A protein surface that mixes hydroxyl groups, exposed backbone, scattered charges and a few aromatic rings poses an awkward chemical problem. A binder has to displace water from it, and each polar group it buries needs a new partner at the proper distance and angle. Our target, a LytTR family transcriptional regulator from Faecalicoccus, offers such a surface across its strands and loops.

The target sequence is: MKVQIQIEKDCTETQVIIITKALSASIQELASRIEKEPLSVLTGIQDEKHVLIKSEEIFRIYADHGKVWIQTKKGLFQIRKTLYQIEELLDEKQFVRISHSEIISLSKIVNFDLSFNGTICVNCIDGSKSYVSRRYVPKIKEILGM

We start from this 71-residue minibinder: NKEAEKAMEILKKEHASAQKIYDKGTEKMEKLVKKYGEEGEKAYQEFDKAFAELMIEFHDKFKEVEKLLNQ

The predicted pose of the binder on its target:
Amino acid sequence: MKVQIQIEKDCTETQVIIITKALSASIQELASRIEKEPLSVLTGIQDEKHVLIKSEEIFRIYADHGKVWIQTKKGLFQIRKTLYQIEELLDEKQFVRISHSEIISLSKIVNFDLSFNGTICVNCIDGSKSYVSRRYVPKIKEILGM
Amino acid sequence: NKEAEKAMEILKKEHASAQKIYDKGTEKMEKLVKKYGEEGEKAYQEFDKAFAELMIEFHDKFKEVEKLLNQ
């Protein structure tokens, strides 16, 4: 891959131009990273098979026993990305990090349950409950308009 | 309700102690991540998960005592 940088004094907006023979998946991913566009599909692994998972199917993404898991209605899939990498790829309007070990889908939340002492739990449509760790509470309060 | 007020006081004290342990633990985990990379990150995530389970228990107890205080 050849990279060229041109400096234009009267430039009003920085541009990236990709010149290629054909549009490939790798070129599309590069363009997405440059534009900071969230991905709508992730690749999960189940029984050594690769499965495309739509973001709207995801309940949560969490770390457990050294692996990262995607929980959906259809089951549990492993993903070979860190939570940090996944957080950067997903739409922050649809997903929120609630702890060092968990990302949750906003559309799958029934409610946020707040205590007088400032603890916050998240009740999900699958009946599960998750804890918002203290460092992530300010982001949750921002989402709730508090 | 005098019993509920006493229970809340005890819960607040225990919660504050658990929170201090978590804060110290996260500092240690951050050092492990810097020193050991991926293995340190795995340890941090397991620590965080275990703490989250404990904090759900505190949250539930707070909600129970809050109901008694509002009676």

Every structure and outcome here is computed, and none has been checked by experiment. The binder meets the target mostly through its second helix, with help from the first. In each round, a script makes several swaps in the working design, meaning the best binder so far, and they stay only if the prediction improves.

What does p.Ile56Glu + p.His59Asp do to binding? It is predicted to impair it severely. On the binder's second helix, Ile56 rests against target Lys129, Ser130 and Tyr131, while His59 hydrogen-bonds to target Asp113 and Thr119. After the swaps, the binder cannot be placed reliably, so there are no new contacts to read. Burying two acids, one beside the target's aspartate, is a plausible cause.

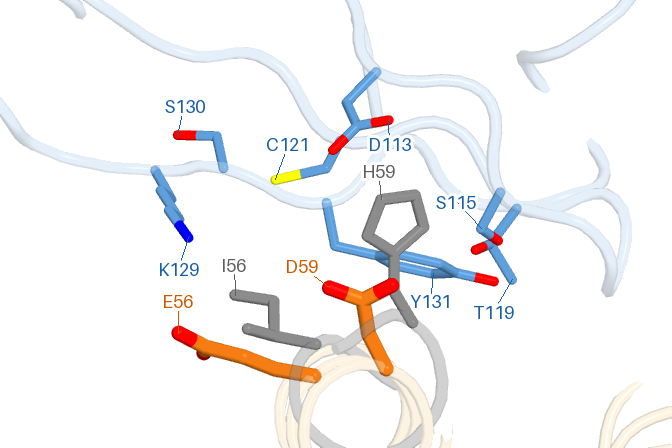
The p.Ile56Glu + p.His59Asp swaps near target Asp113, Thr119, Lys129 and Tyr131, with old side chains gray, new ones orange and target residues blue. Only one of the repeated predictions is pictured each time, with dashes for its possible hydrogen bonds; only those that persist from model to model count as bonds in the text.

Would p.Glu41Ser + p.His59Gln strengthen the binder's grip? No, the modelled grip is far weaker. Ser41 preserves a hydrogen bond to target His100. Gln59 still bonds to the target's Thr119 and Asp113 backbone, but of the histidine's broad packing, only the contact with target Cys121 survives. Hydrogen bonds alone may be a poor substitute for the ring.

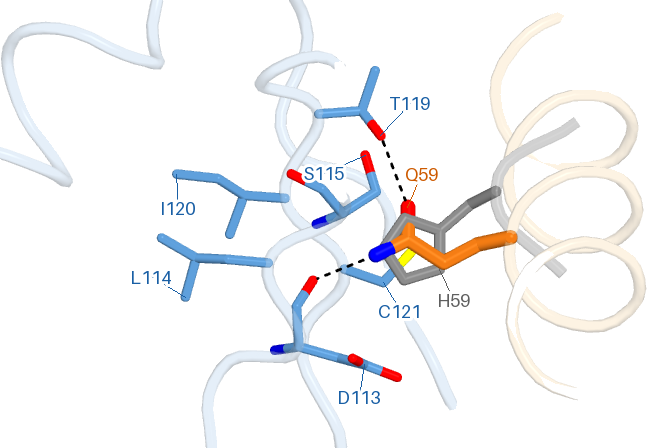
The p.His59Gln swap among target Asp113, Thr119 and Cys121.

Would p.Gln19His + p.Gln45Glu + p.Phe62Met + p.Lys63Tyr be a gain or a loss? A predicted loss. His19 adds hydrogen bonds to target Tyr131 and Arg134, and Glu45 stays against target Ala63. However, binder Met62 moves from target Asn117 and Thr119 to Phe116, and removing binder Lys63 breaks a salt bridge with target Asp113, which may outweigh the additions.

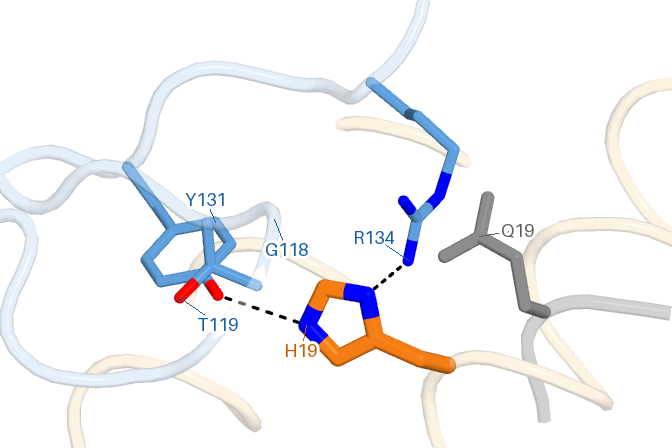
The p.Gln19His swap beside target Tyr131 and Arg134.

Should p.Gln19Glu + p.Gln45Leu be avoided? No, it boosts predicted binding, and both swaps enter the working design. On the first helix, Glu19 trades packing against target Arg134 for a hydrogen bond to target Tyr131. On the second, Leu45 keeps contact with target Ala63 and extends to His100 and Ser101. Either change could account for the gain.

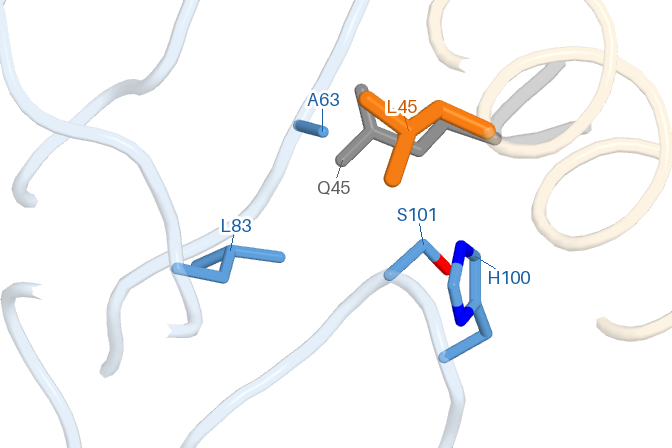
The p.Gln45Leu swap with target Ala63, His100 and Ser101.

True or false: p.Lys42Gln + p.His59Phe changes binding very little? False; computed binding deteriorates. Gln42 only grazes the target loop at His65 and Gly66. Phe59 retains much of the histidine's packing, but its ring cannot hydrogen-bond to target Asp113 or Thr119. Together with the glutamine result, this suggests that the site rewards both shape and polarity.

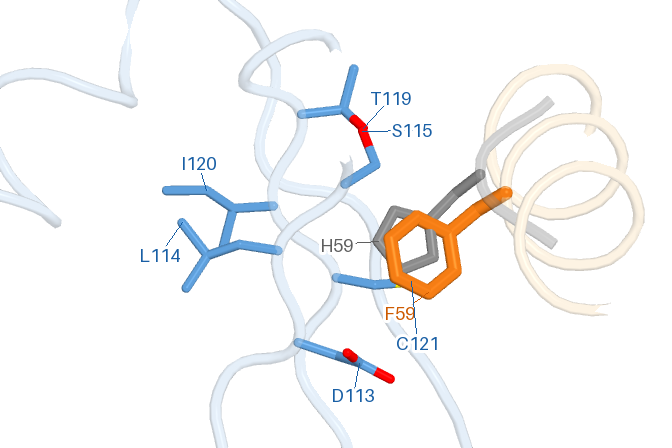
The p.His59Phe swap among target Asp113, Leu114, Ser115 and Cys121.

Is it true that p.Lys42Tyr + p.Glu66Thr would leave binding unaffected? No, binding is expected to drop. Tyr42 gains packing against target His65. Near the end of the second helix, though, binder Glu66 lies against target Ser115 and Phe116 and bonds to the latter's backbone. Threonine hardly makes contact, probably because it is too short.

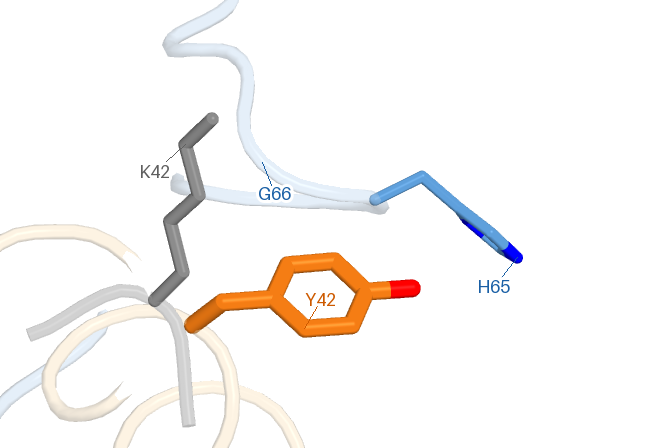
The p.Lys42Tyr swap next to target His65 and Gly66.

How does p.Thr26Val + p.Glu46Asp affect binding? It enhances predicted binding, so both swaps are kept. Binder position 26 only brushes target Arg135, before and after. Asp46 turns a glancing contact into a hydrogen bond with the backbone of target His65. That may help, but it also sits near the like-charged target Asp64, and binder Glu30 loses its salt bridge to target Arg135, so the contacts explain the gain only partly.

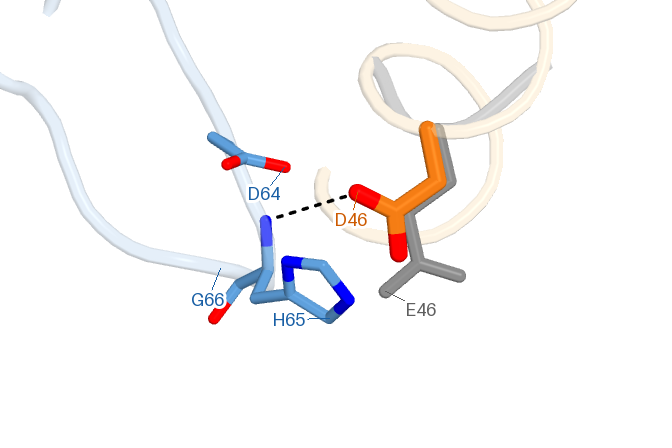
The p.Glu46Asp swap beside target Asp64, His65 and Gly66.

Would p.Glu41Gln + p.Asp48Glu tighten the binder's hold? No, the predicted hold weakens sharply. Binder Asp48 hydrogen-bonds to target Ser99 and Ser101 and to the backbone of His100 and Ser101. Glu48 has the same charge but makes none of those bonds, suggesting that one extra methylene misplaces the carboxylate. Gln41 also loses the bond to target His100, so the blame may be shared.

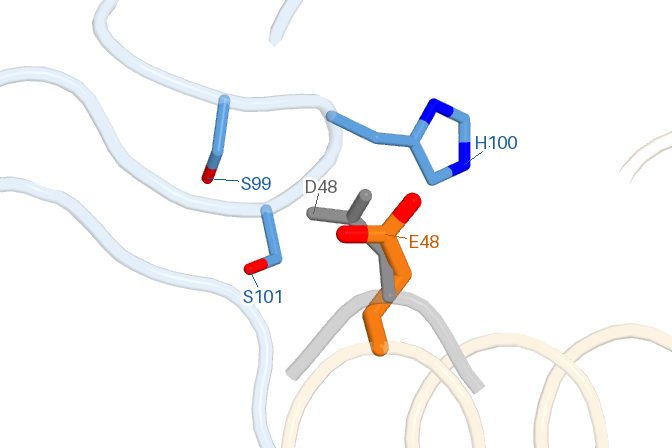
The p.Asp48Glu swap at target Ser99, His100 and Ser101.

Is p.Leu45Glu + p.Asp60Glu a gain or a loss for binding? A loss, by the computation. Glu60 maintains the salt bridge to target Lys129. Glu45 leaves target His100 and Ser101 for Thr82 and Leu83, while distant binder His15 loses its contacts with target Asn117 and Thr119. The new contacts may come at the cost of fit elsewhere.

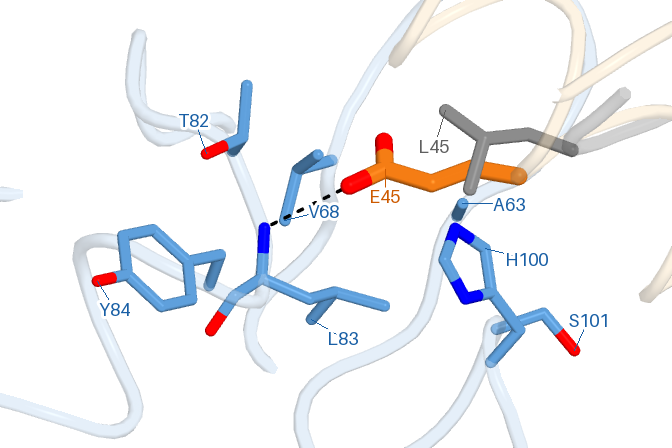
The p.Leu45Glu swap with target Ala63, Thr82, Leu83 and His100.

Should we steer clear of p.Glu41Tyr + p.Ile56Ser? Yes, modelled binding drops steeply. Tyr41 exchanges the bond to target His100 for contacts with target Thr82 and Leu83. Small, polar Ser56 scarcely reaches target Lys129 and Tyr131, where isoleucine packs. Losing that nonpolar cover over the strand is a likely cost.

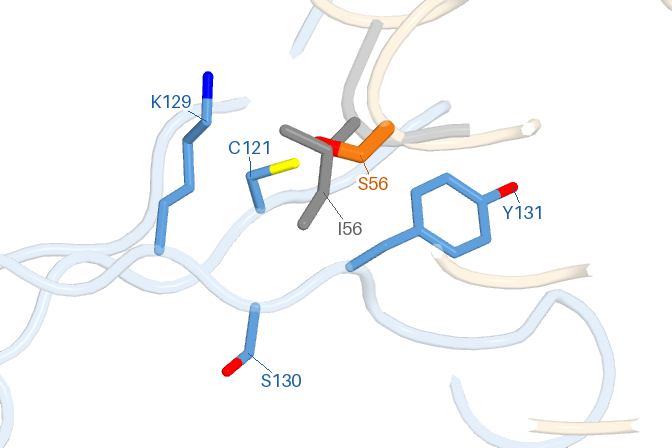
The p.Ile56Ser swap facing target Cys121, Lys129, Ser130 and Tyr131.

True or false: p.Tyr44Asn + p.Ala52Ile + p.His59Asn + p.Phe62Gln makes little difference to the working design? False; predicted binding becomes far worse. Asn44 and Gln62 on the binder form hydrogen bonds to target His100 and Ser115, respectively, and Ile52 adds packing against target Ser99. Yet Asn59 keeps only a contact with target Cys121. Dismantling the histidine's network probably matters, though simultaneous swaps blur the cause.

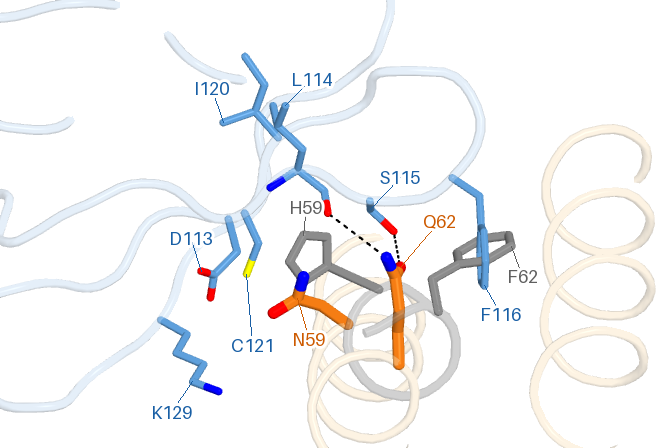
The p.His59Asn + p.Phe62Gln swaps near target Asp113, Ser115, Phe116 and Cys121.

Would binding be unaffected by p.Met29Phe + p.Lys34Ala + p.Leu45Gln + p.Ala52Gln? No, it is predicted to rise, and all four swaps carry forward. Where binder Ala52 touches only target Tyr131, Gln52 also reaches Ser99 and hydrogen-bonds to Ser133, a sensible match of amide to hydroxyl. Position 45 returns to its original glutamine, retaining only the contact with target Ala63. On the first helix, Phe29 and Ala34 have no lasting contact with the target. Gln52 is the most visible explanation, but it is not tested alone.

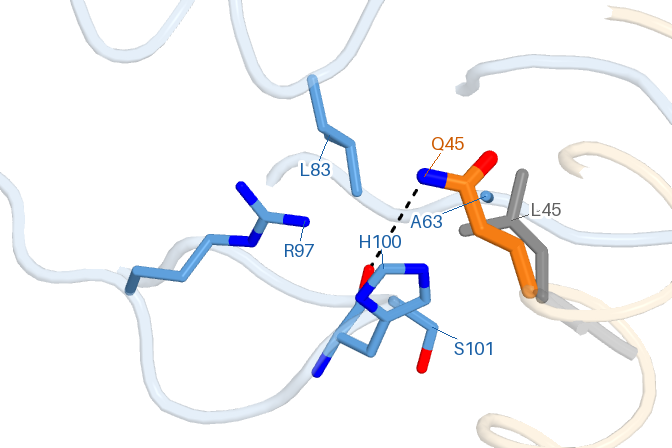
The p.Leu45Gln swap with target Ala63, His100 and Ser101.

What does p.Glu41Gln + p.Lys42Ser + p.Lys49His + p.Glu66Gln do to binding? It impairs binding in the model. Gln41 still bonds to target His100, and His49 reproduces the lysine's contacts with target Tyr62, Asp64 and Ser101. The likelier costs are that Ser42 nearly loses touch with target Gly66, and that binder Gln66 lacks the bond to the backbone of target Phe116.

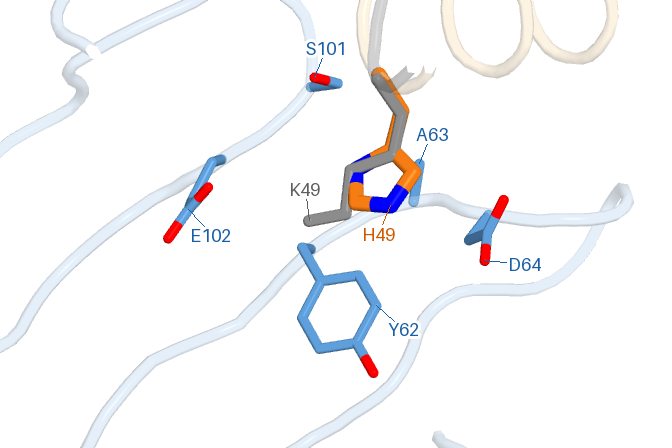
The p.Lys49His swap beside target Tyr62, Asp64 and Ser101.

Would p.Glu19His + p.Glu30Asp + p.Lys42Arg + p.Lys63Tyr strengthen the grip? No, the computed grip is much weaker. Asp30 gains a salt bridge to target Arg135, and Arg42 stays against target Gly66. But two salt bridges disappear: the one binder Glu19 now makes with target Arg134, and the one from binder Lys63 to target Asp113. Their replacements offer hydrogen bonds, which apparently do not make up for the charge pairs.

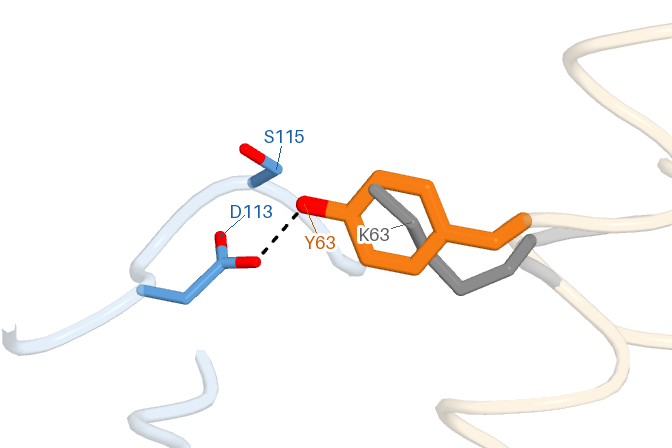
The p.Lys63Tyr swap near target Asp113 and Ser115, with the old binder laid onto the new pose.

Would p.Met55Leu + p.Glu66Met count as a gain or a loss? A large predicted loss. Leu55 still lies against target Tyr131. Binder Met66 touches target Phe116 but lacks the glutamate's bond to its backbone, and binder His15 loses contact with target Thr119 and Tyr131. Either swap could be disturbing the fit across both helices.

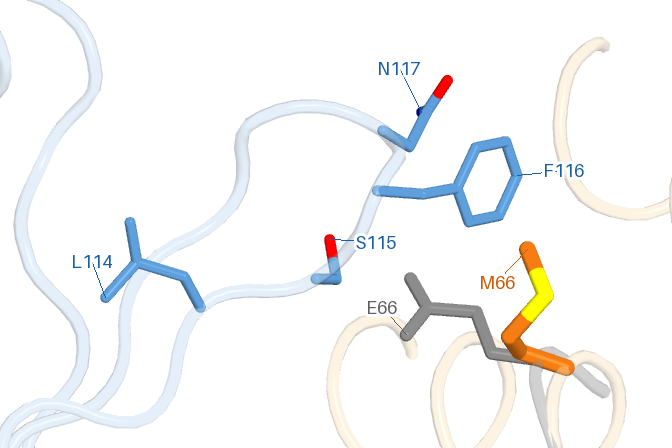
The p.Glu66Met swap alongside target Ser115, Phe116 and Asn117.

Should p.Asp48Ser + p.Glu66Met be avoided? Yes, expected binding falls a long way. Ser48 keeps a bond to the backbone of target His100 but loses those to target Ser99 and Ser101, and binder Met66 now has no persistent partner. Two well-placed carboxylates vanish together, and a hydroxyl and a thioether seem unable to stand in for them.

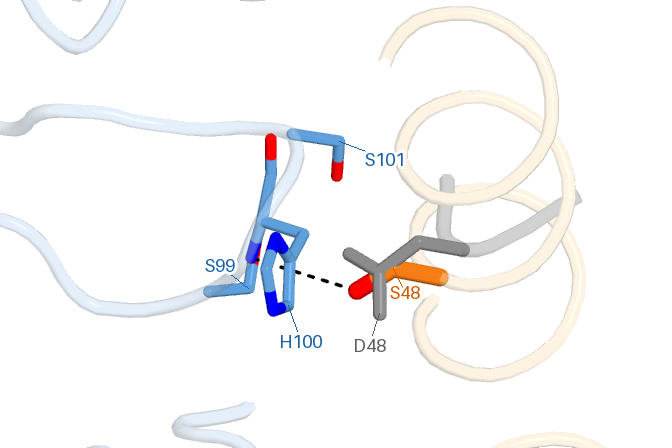
The p.Asp48Ser swap at target Ser99, His100 and Ser101.

The best design overall comes from round twelve and is predicted to bind far better than the start, with a confidently modelled interface. Its net changes are p.Gln19Glu + p.Thr26Val + p.Met29Phe + p.Lys34Ala + p.Glu46Asp + p.Ala52Gln.

Its sequence is: NKEAEKAMEILKKEHASAEKIYDKGVEKFEKLVAKYGEEGEKAYQDFDKAFQELMIEFHDKFKEVEKLLNQ

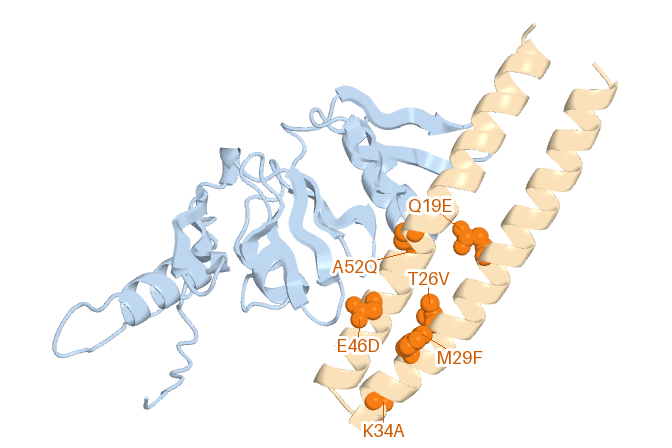
The final complex, with the target pale blue, the binder pale orange and side chains that differ from the start as orange spheres.

So what does this target want? The predictions favor a second helix with precisely placed polar groups: a short carboxylate at 48 for target Ser99 through Ser101, a histidine at 59 that both packs and hydrogen-bonds around target Asp113 and Thr119, a lysine at 63 for the same aspartate, and a glutamate at 66 that reaches the backbone of target Phe116. Between these, they favor nonpolar bulk at 56 against target Lys129 and Tyr131.

The preferred design also has Glu19 facing target Arg134, Asp46 bonding to the backbone of target His65 and Gly66, and Gln52 reaching target Ser133, although each arrives with other swaps and cannot claim sole credit. With the same caution, the predictions argue against changing the reach of binder Asp48, replacing His59, putting a polar side chain at 56, or removing the charges at 63 and 66. On this surface, even a chemically similar replacement can miss the partners that the original reaches.